# Shaping an antibody interface on a multiubiquitin domain-containing protein

The starting design is an antibody Fv whose heavy chain (HC) and light chain (LC) sit across the loops and strands of a multiubiquitin domain-containing protein from Burkholderiales. Every structure and outcome described here is computed, and none has been measured.

Target sequence: MSTQQPSQGAAEHRPPPHPHPVQYEIFVNGKPRKYHHEQISYEDVVRLAFPEGPFDILYTVAFANLHGHDGTLAPGQSTAVHNGMEFRVRKTNRS

Starting design: VH: QVQLQETGGGLVQPGGSMKISCVTSGFTFTQAWMSWVRQSPGKGLEWVAEIKSKKFSYTTYYAPSVKGRFTVSRDDSQNMVYLQMNNLRAEDTGIYYCAQLNLAILSFDYWGQGTTVTVSS VL: DIVLTQTPLTLPVSPGQRATISCRASQSLSEDWLTKLNWYQQKPGQPPKLLVHAGSNLASGVPARFSGSGSGTDFTLTIHPVEPEDFATYYCQQAYTNLLTFGGGTKLEIK

Computed backbone of the complex, before any changes:
Amino acid sequence: MSTQQPSQGAAEHRPPPHPHPVQYEIFVNGKPRKYHHEQISYEDVVRLAFPEGPFDILYTVAFANLHGHDGTLAPGQSTAVHNGMEFRVRKTNRS
Amino acid sequence: QVQLQETGGGLVQPGGSMKISCVTSGFTFTQAWMSWVRQSPGKGLEWVAEIKSKKFSYTTYYAPSVKGRFTVSRDDSQNMVYLQMNNLRAEDTGIYYCAQLNLAILSFDYWGQGTTVTVSS
Amino acid sequence: DIVLTQTPLTLPVSPGQRATISCRASQSLSEDWLTKLNWYQQKPGQPPKLLVHAGSNLASGVPARFSGSGSGTDFTLTIHPVEPEDFATYYCQQAYTNLLTFGGGTKLEIK
């Protein structure tokens, strides 16, 4: 589980971590999802949005939340997870 | 210390051919999509060609103005991008930049210094 | 093809003043809270340098006197106050379609 933290776009100062069960509610293309990790990658979000793929094309991944900055993810990037975080995942015409 | 450096430009006659190159360092080239963007007084900035990374099957894409005449390629072992330009026309004259595309926001975050191609009799 | 029309072509301004540069797109560049328009600065003899991405986000190291705004088809780059090092040509670029296109540029000149 757990490490934080100061990856860009999501870095927060934090209290001492405990190995608690962590559960967030996030939204991917409007659908609620339970998520159990403190970080989420571009690849994780794409698979939540499009479980059957395709995975060899470029998607745009935008995120918004009330507790941090809005942003985007490129392939190989990750961001910290917050309750109520929303993701929009769209295919690009760059395949 | 991202660096991109184009070479190989010069004077060429209409209908001629030229190959230009870009050497890169300071980023993970094998994961990057690379583009050629050219600039001329008559047409300003114009995206010309793109080559994707291995994960995306090295797929290429070309602006309509150069499709069929230009071929972009890469050598991941040398961190190099190339542009083969055939059947050159006067309107192909310009400064040719090698640029790295940011895949999150589709901006060109890093550019080389450019190499000048002059197509003239 | 998405056409980007920049106005004015040339903008004379004195240091300390506000400069406002417009970019108008032939179709909307906004989808979900993401605006697919970028701004670049280019000084003579140099390549373009990214200033603003996604409509309003300053690139790393860009001074706060630069700001991008707008959505849909109408976008603005504002420089306030203009500093001597800001005299350059500014380009917008759309990233909405596969065929990336640039505006024709606006040259910011000392008045």

Numbering is sequential along each chain, with no antibody scheme applied. Binder residues carry HC or LC, and all others belong to the target.

HC Trp33, HC Phe56 and HC Leu103 gather around target Leu58. Target Arg94 forms a salt bridge with HC Glu50 and lies against HC Trp33, HC Leu106, LC Asn98 and LC Leu100. In CDR-L1, LC Glu31 pairs with Arg90, LC Asp32 pairs with Arg88 and Arg90, and LC Trp33 covers the surface around Ala62.

## CDR-H2, CDR-H3 and CDR-L1

Step 1 combines HC K55L with HC I105T and performs about level with the starting design in silico, so neither edit is kept. HC Lys55 only grazes target Glu43, and leucine finds no lasting partner. At HC 105, both side chains merely brush Thr72. Exchanging such marginal contacts plausibly changes little.

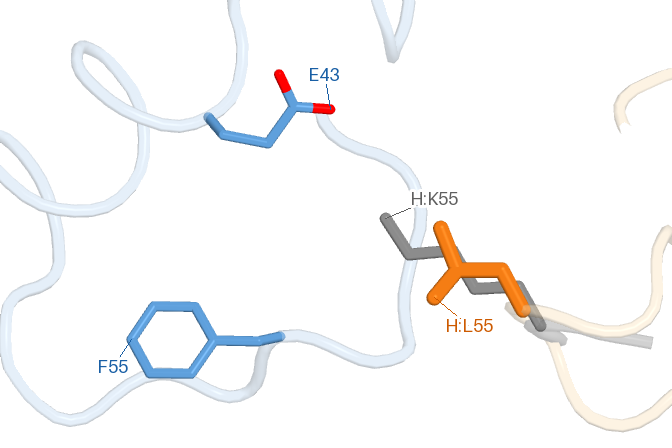
HC K55L, with the old side chain in gray, the new one in orange, and target Glu43 and Phe55 in blue. Here and below, any dashes link polar atoms that lie close in one sampled model; the description keeps to bonds found in a majority of the models.

Step 2, HC K55R with HC L101I, outperforms the starting design in silico and becomes the working design. The arginine lies against target Glu43 and forms a salt bridge, perhaps because its broad guanidinium group reaches the carboxylate more readily than lysine does. HC 101 loses its faint contact with Arg94, while LC Leu34 meets Ala62. The bridge is an appealing explanation, but the effects of the two edits cannot be separated.

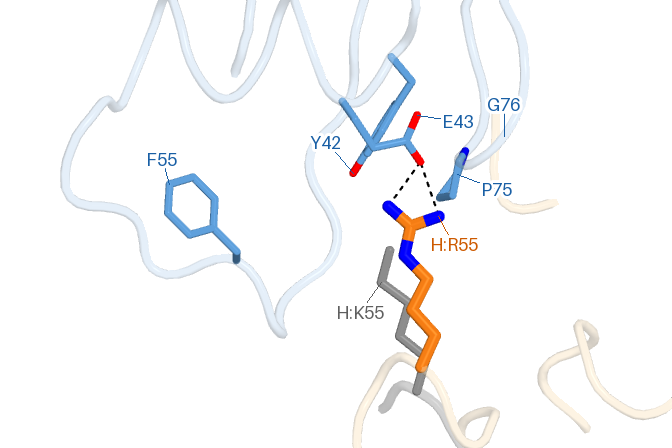
HC K55R with target Tyr42, Glu43, Phe55, Pro75 and Gly76.

In step 3, HC I105K and LC E31Y together underperform the working design by a wide margin in silico and are dropped. No reliable binding arrangement emerges. Tyrosine cannot reproduce the salt bridge from LC Glu31 to target Arg90, and lysine brings a charge to where HC Ile105 skims Thr72. Either change could be responsible.

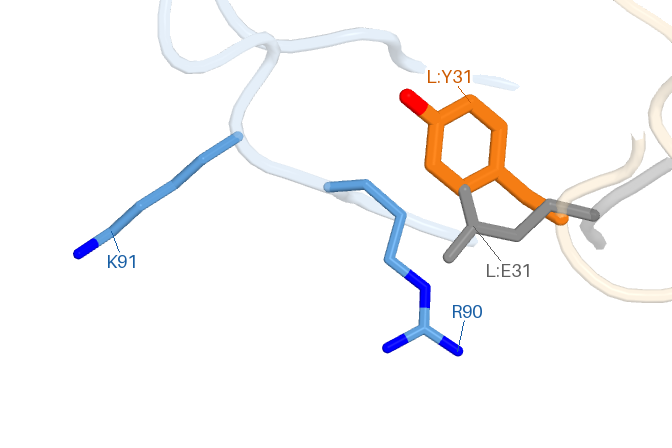
LC E31Y, laid onto the earlier design's pose, with target Arg90 and Lys91.

Step 4 makes the single edit LC K36T, which outperforms the working design in silico and is kept. The lysine only brushes target Thr60, and threonine has no persistent contact, so direct interactions do not explain the gain. Removing a positive charge near an arginine-rich surface may help. Elsewhere, HC Arg55 gains Pro75, HC Ala104 moves from Ala74 to Thr72, LC Asp32 loses its bridge to Arg90, and HC Lys52 approaches the similarly charged Arg94.

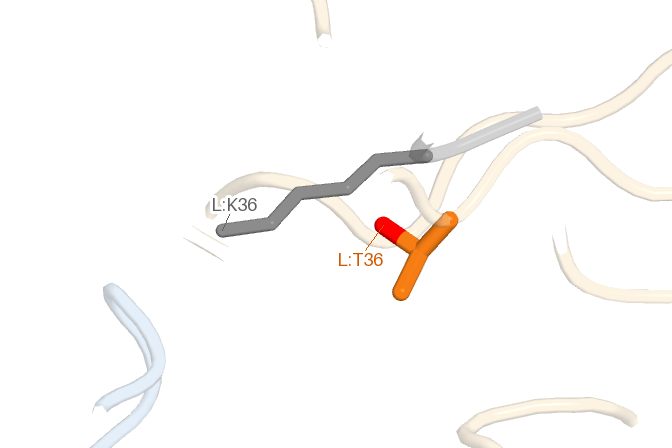
LC K36T, with the old binder laid onto the new pose and no target residue close enough to draw.

## CDR-L3 and the target's C-terminal tail

With LC N98H, step 5 underperforms heavily in silico, and the asparagine stays. LC Asn98 rests against target Arg94 and hydrogen-bonds to it, whereas histidine hardly reaches it. The backbone hydrogen bond between LC Ala95 and Arg94 also disappears. The ring probably fits poorly where a small amide sits well, and a new bond from HC Lys52 to Ser95 does not compensate.

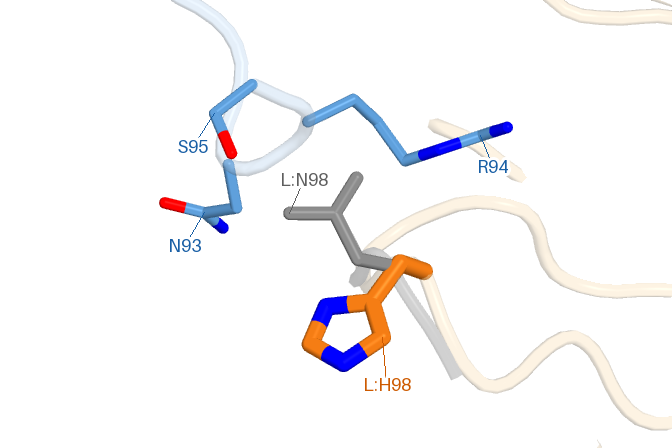
LC N98H beside target Asn93, Arg94 and Ser95.

Step 6 pairs LC T97I with LC L100I and underperforms in silico, so both are discarded. LC 97 exchanges a backbone hydrogen bond to target Arg94 for a slight touch on Asn93, while LC 100 makes fuller contact with Arg94. The binder shifts, restoring the bridge from LC Glu31 to Arg90 but parting HC Trp33 from Arg94. A disturbed fit around the tail may be the cost, though neither edit can be singled out.

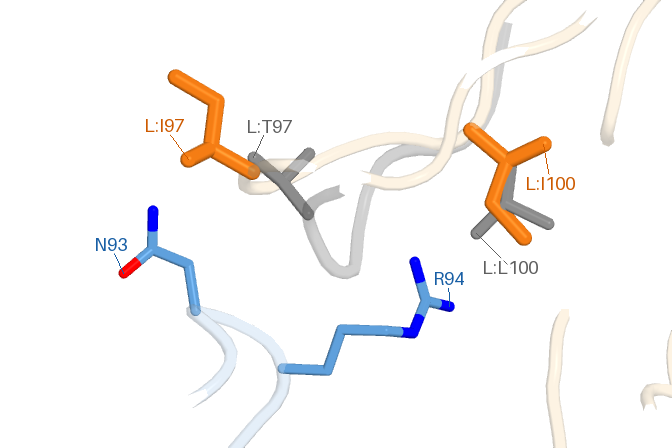
LC T97I and LC L100I near target Asn93 and Arg94, with the old binder laid onto the new pose.

Step 7, LC N98D, underperforms the working design in silico and is not kept. Aspartate stays against target Arg94, replaces the hydrogen bond with a salt bridge, and bonds to the Ser95 backbone. However, LC Ala95 again loses its backbone bond to Arg94, and HC Leu106 leaves Leu58, as it does with histidine. The neutral amide seems to support the surrounding contacts better. Aspartate's similar shape may explain why it costs less than histidine.

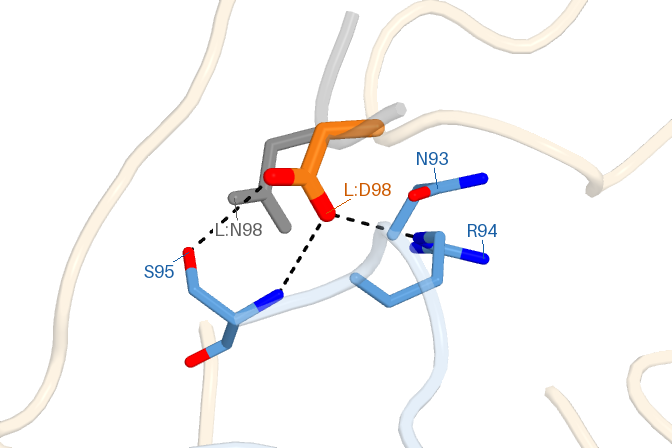
LC N98D with target Asn93, Arg94 and Ser95.

## CDR-H3 and its neighbors

Step 8 joins HC L106K to LC T97I. The pair underperforms severely in silico, yields no dependable placement, and is dropped. In the working design, HC Leu106 nestles against target Leu58, Thr92 and Arg94, so lysine would put a positive charge beside both a hydrophobic side chain and an arginine. That is a plausible penalty, but the backbone bond from LC Thr97 to Arg94 may also suffer.

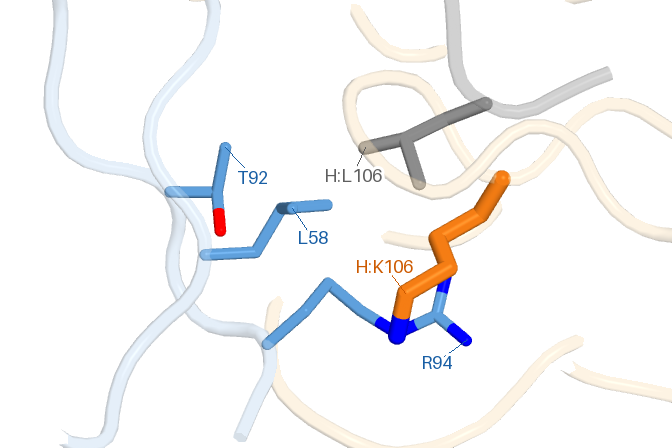
HC L106K, laid onto the earlier design's pose, with target Leu58, Thr92 and Arg94.

In step 9, HC A104E greatly underperforms in silico, leaving alanine in place. Alanine simply rests on target Thr72. Glutamate keeps that contact, adds Ala74, and hydrogen-bonds to Thr72 and Gln77, so the contacts do not explain the loss. One possibility is that these neutral partners cannot repay the cost of stripping water from a carboxylate.

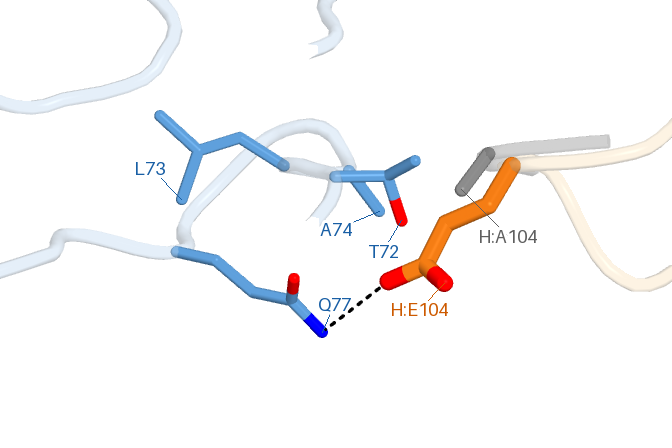
HC A104E among target Thr72, Leu73, Ala74 and Gln77.

Step 10 introduces HC R55S and HC L103A, which strongly underperform in silico and are set aside. The binder can no longer be positioned with confidence. Serine lacks the charge and reach with which HC Arg55 engages target Glu43 and Pro75, and alanine removes most of the side chain covering Leu58 and Pro75. Either loss, or both, could account for the result.

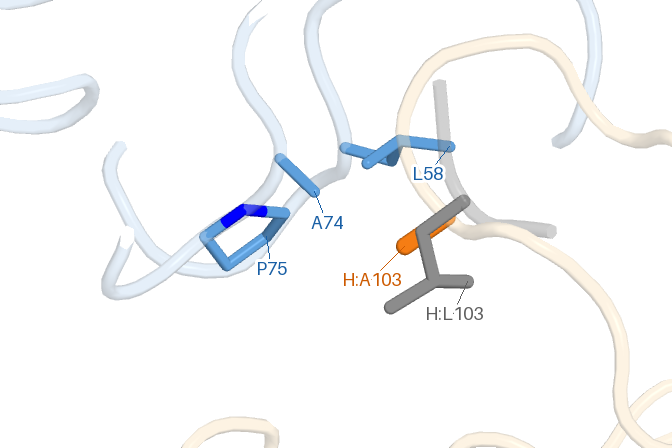
HC L103A with target Leu58, Ala74 and Pro75.

## Where the chains meet around Arg94

The edit in step 11, LC L100Y, underperforms by a large margin in silico and is rejected. Leucine only skims target Arg94, and tyrosine makes no stable contact. Although LC Glu31 regains its bridge to Arg90, HC Glu50 loses its bridge to Arg94 and HC Leu106 leaves Leu58. The larger ring may crowd the junction between the chains, which suggests that even a lightly contacting residue can shape a pocket.

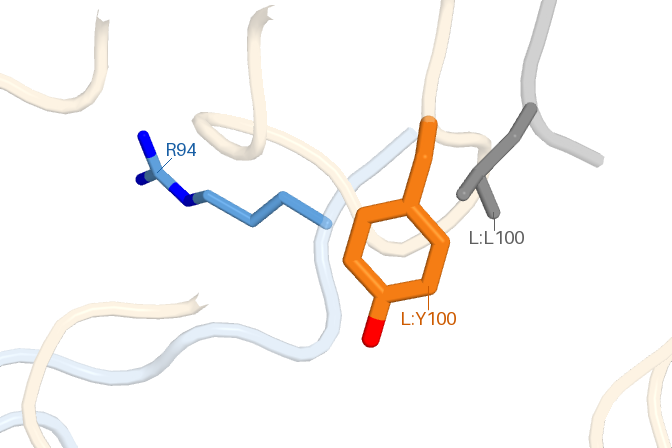
LC L100Y and target Arg94.

Step 12, HC I101E, outperforms the working design in silico and is carried forward. Isoleucine makes only glancing contact with target Arg94, whereas glutamate forms a salt bridge, with no other contacts gained or lost. It joins HC Glu50 around the arginine and may offset the nearby HC Lys52. Unlike the glutamate tried at HC 104, this one finds an opposite charge, and unlike the aspartate at LC 98, it leaves neighboring contacts intact.

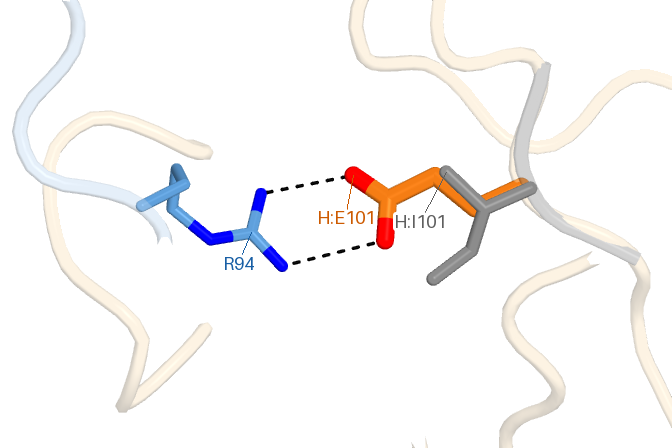
HC I101E and target Arg94.

## CDR-H2 and the light-chain loops

Step 13 makes the edit HC F56V, which underperforms in silico and is dropped. The phenylalanine ring spans target Leu58, Pro75 and Ser95, while valine retains just a trace of contact with Ser95. HC Arg55 also loses its salt bridge to Glu43. The ring therefore appears both to cover a hydrophobic patch and to help position its neighbor.

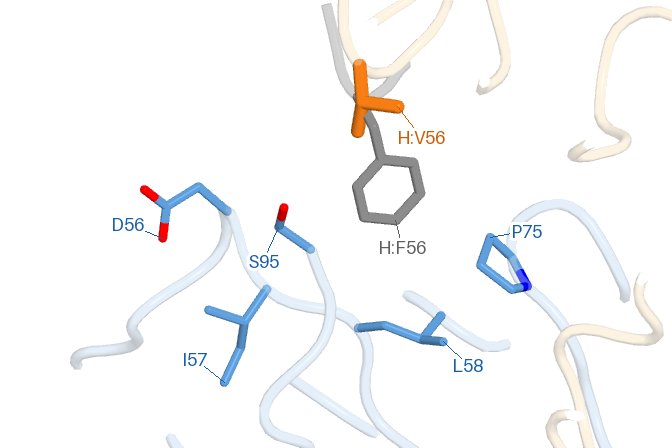
HC F56V with target Asp56, Ile57, Leu58, Pro75 and Ser95.

In step 14, LC T97N roughly matches the working design in silico, and threonine is retained. Both residues make the backbone hydrogen bond to target Arg94, which may be why this polar swap is tolerated. Elsewhere, contacts with Ile57 and Asn93 are gained as others with Ser95 and Thr92 are lost.

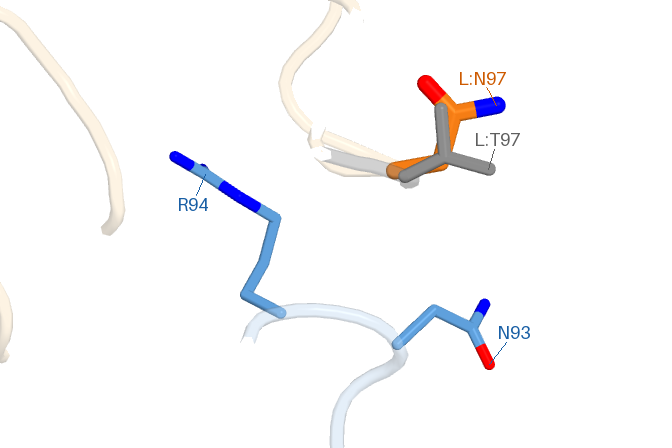
LC T97N beside target Asn93 and Arg94.

With HC F56P, step 15 underperforms sharply in silico, so phenylalanine remains. Proline holds none of the ring's contacts, and HC Arg55 loses both target Glu43 and Pro75. New hydrogen bonds from HC Lys52 and HC Tyr61 to Ser95 do not make up the difference. Proline removes the aromatic surface as valine does, and its constrained backbone may additionally distort the loop.

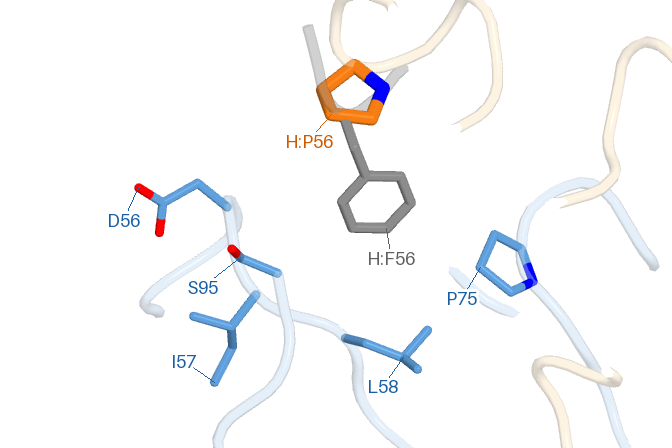
HC F56P with target Asp56, Ile57, Leu58, Pro75 and Ser95.

Step 16 combines LC L34V and LC N98F. They underperform drastically in silico, give no trustworthy model of the complex, and are discarded. Valine shortens a side chain that lies against target Arg90 and Thr92, and phenylalanine removes the amide that bonds to Arg94 and the Ser95 backbone. The earlier edits at LC 98 make phenylalanine a likely contributor, but its share is unknown.

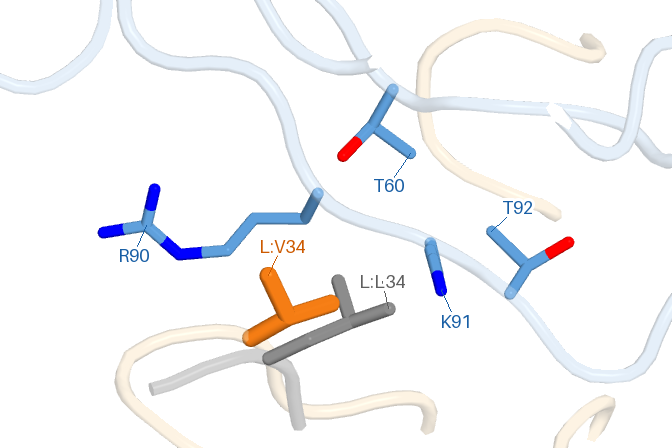
LC L34V, laid onto the earlier design's pose, with target Thr60, Arg90, Lys91 and Thr92.

## The whole interface

The best design comes from step 12. It carries HC K55R, LC K36T and HC L101E, the last reached by way of isoleucine. It far outperforms the starting design in silico, although its interface is predicted with only moderate confidence.

Final design: VH: QVQLQETGGGLVQPGGSMKISCVTSGFTFTQAWMSWVRQSPGKGLEWVAEIKSKRFSYTTYYAPSVKGRFTVSRDDSQNMVYLQMNNLRAEDTGIYYCAQENLAILSFDYWGQGTTVTVSS VL: DIVLTQTPLTLPVSPGQRATISCRASQSLSEDWLTTLNWYQQKPGQPPKLLVHAGSNLASGVPARFSGSGSGTDFTLTIHPVEPEDFATYYCQQAYTNLLTFGGGTKLEIK

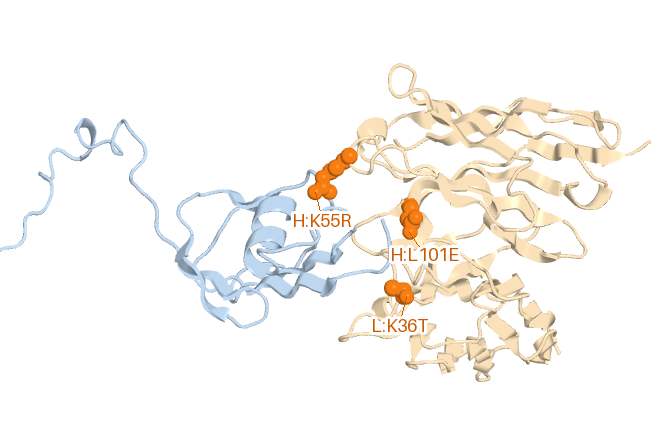
The final complex, with the target in pale blue, the binder in pale orange, and side chains that differ from the start as orange spheres.

The predictions favor a binder that surrounds target Arg94, with glutamates at HC 50 and HC 101, the ring of HC Trp33 alongside, and a small neutral amide at LC 98. Either threonine or asparagine at LC 97 preserves the backbone bond to the tail. They also favor hydrophobic cover over Leu58 and Pro75, supplied by an aromatic ring at HC 56 and probably by the leucines at HC 103 and HC 106, which are edited only in pairs. At the edges, the favored design has HC Arg55 reaching Glu43, LC Trp33 and LC Leu34 against Arg90, and threonine in place of lysine at LC 36.

The models argue against valine or proline at HC 56, glutamate at HC 104, tyrosine at LC 100, and a ring or an acid at LC 98. An added charge is predicted to help binding where it meets an opposite charge without displacing the contacts around it.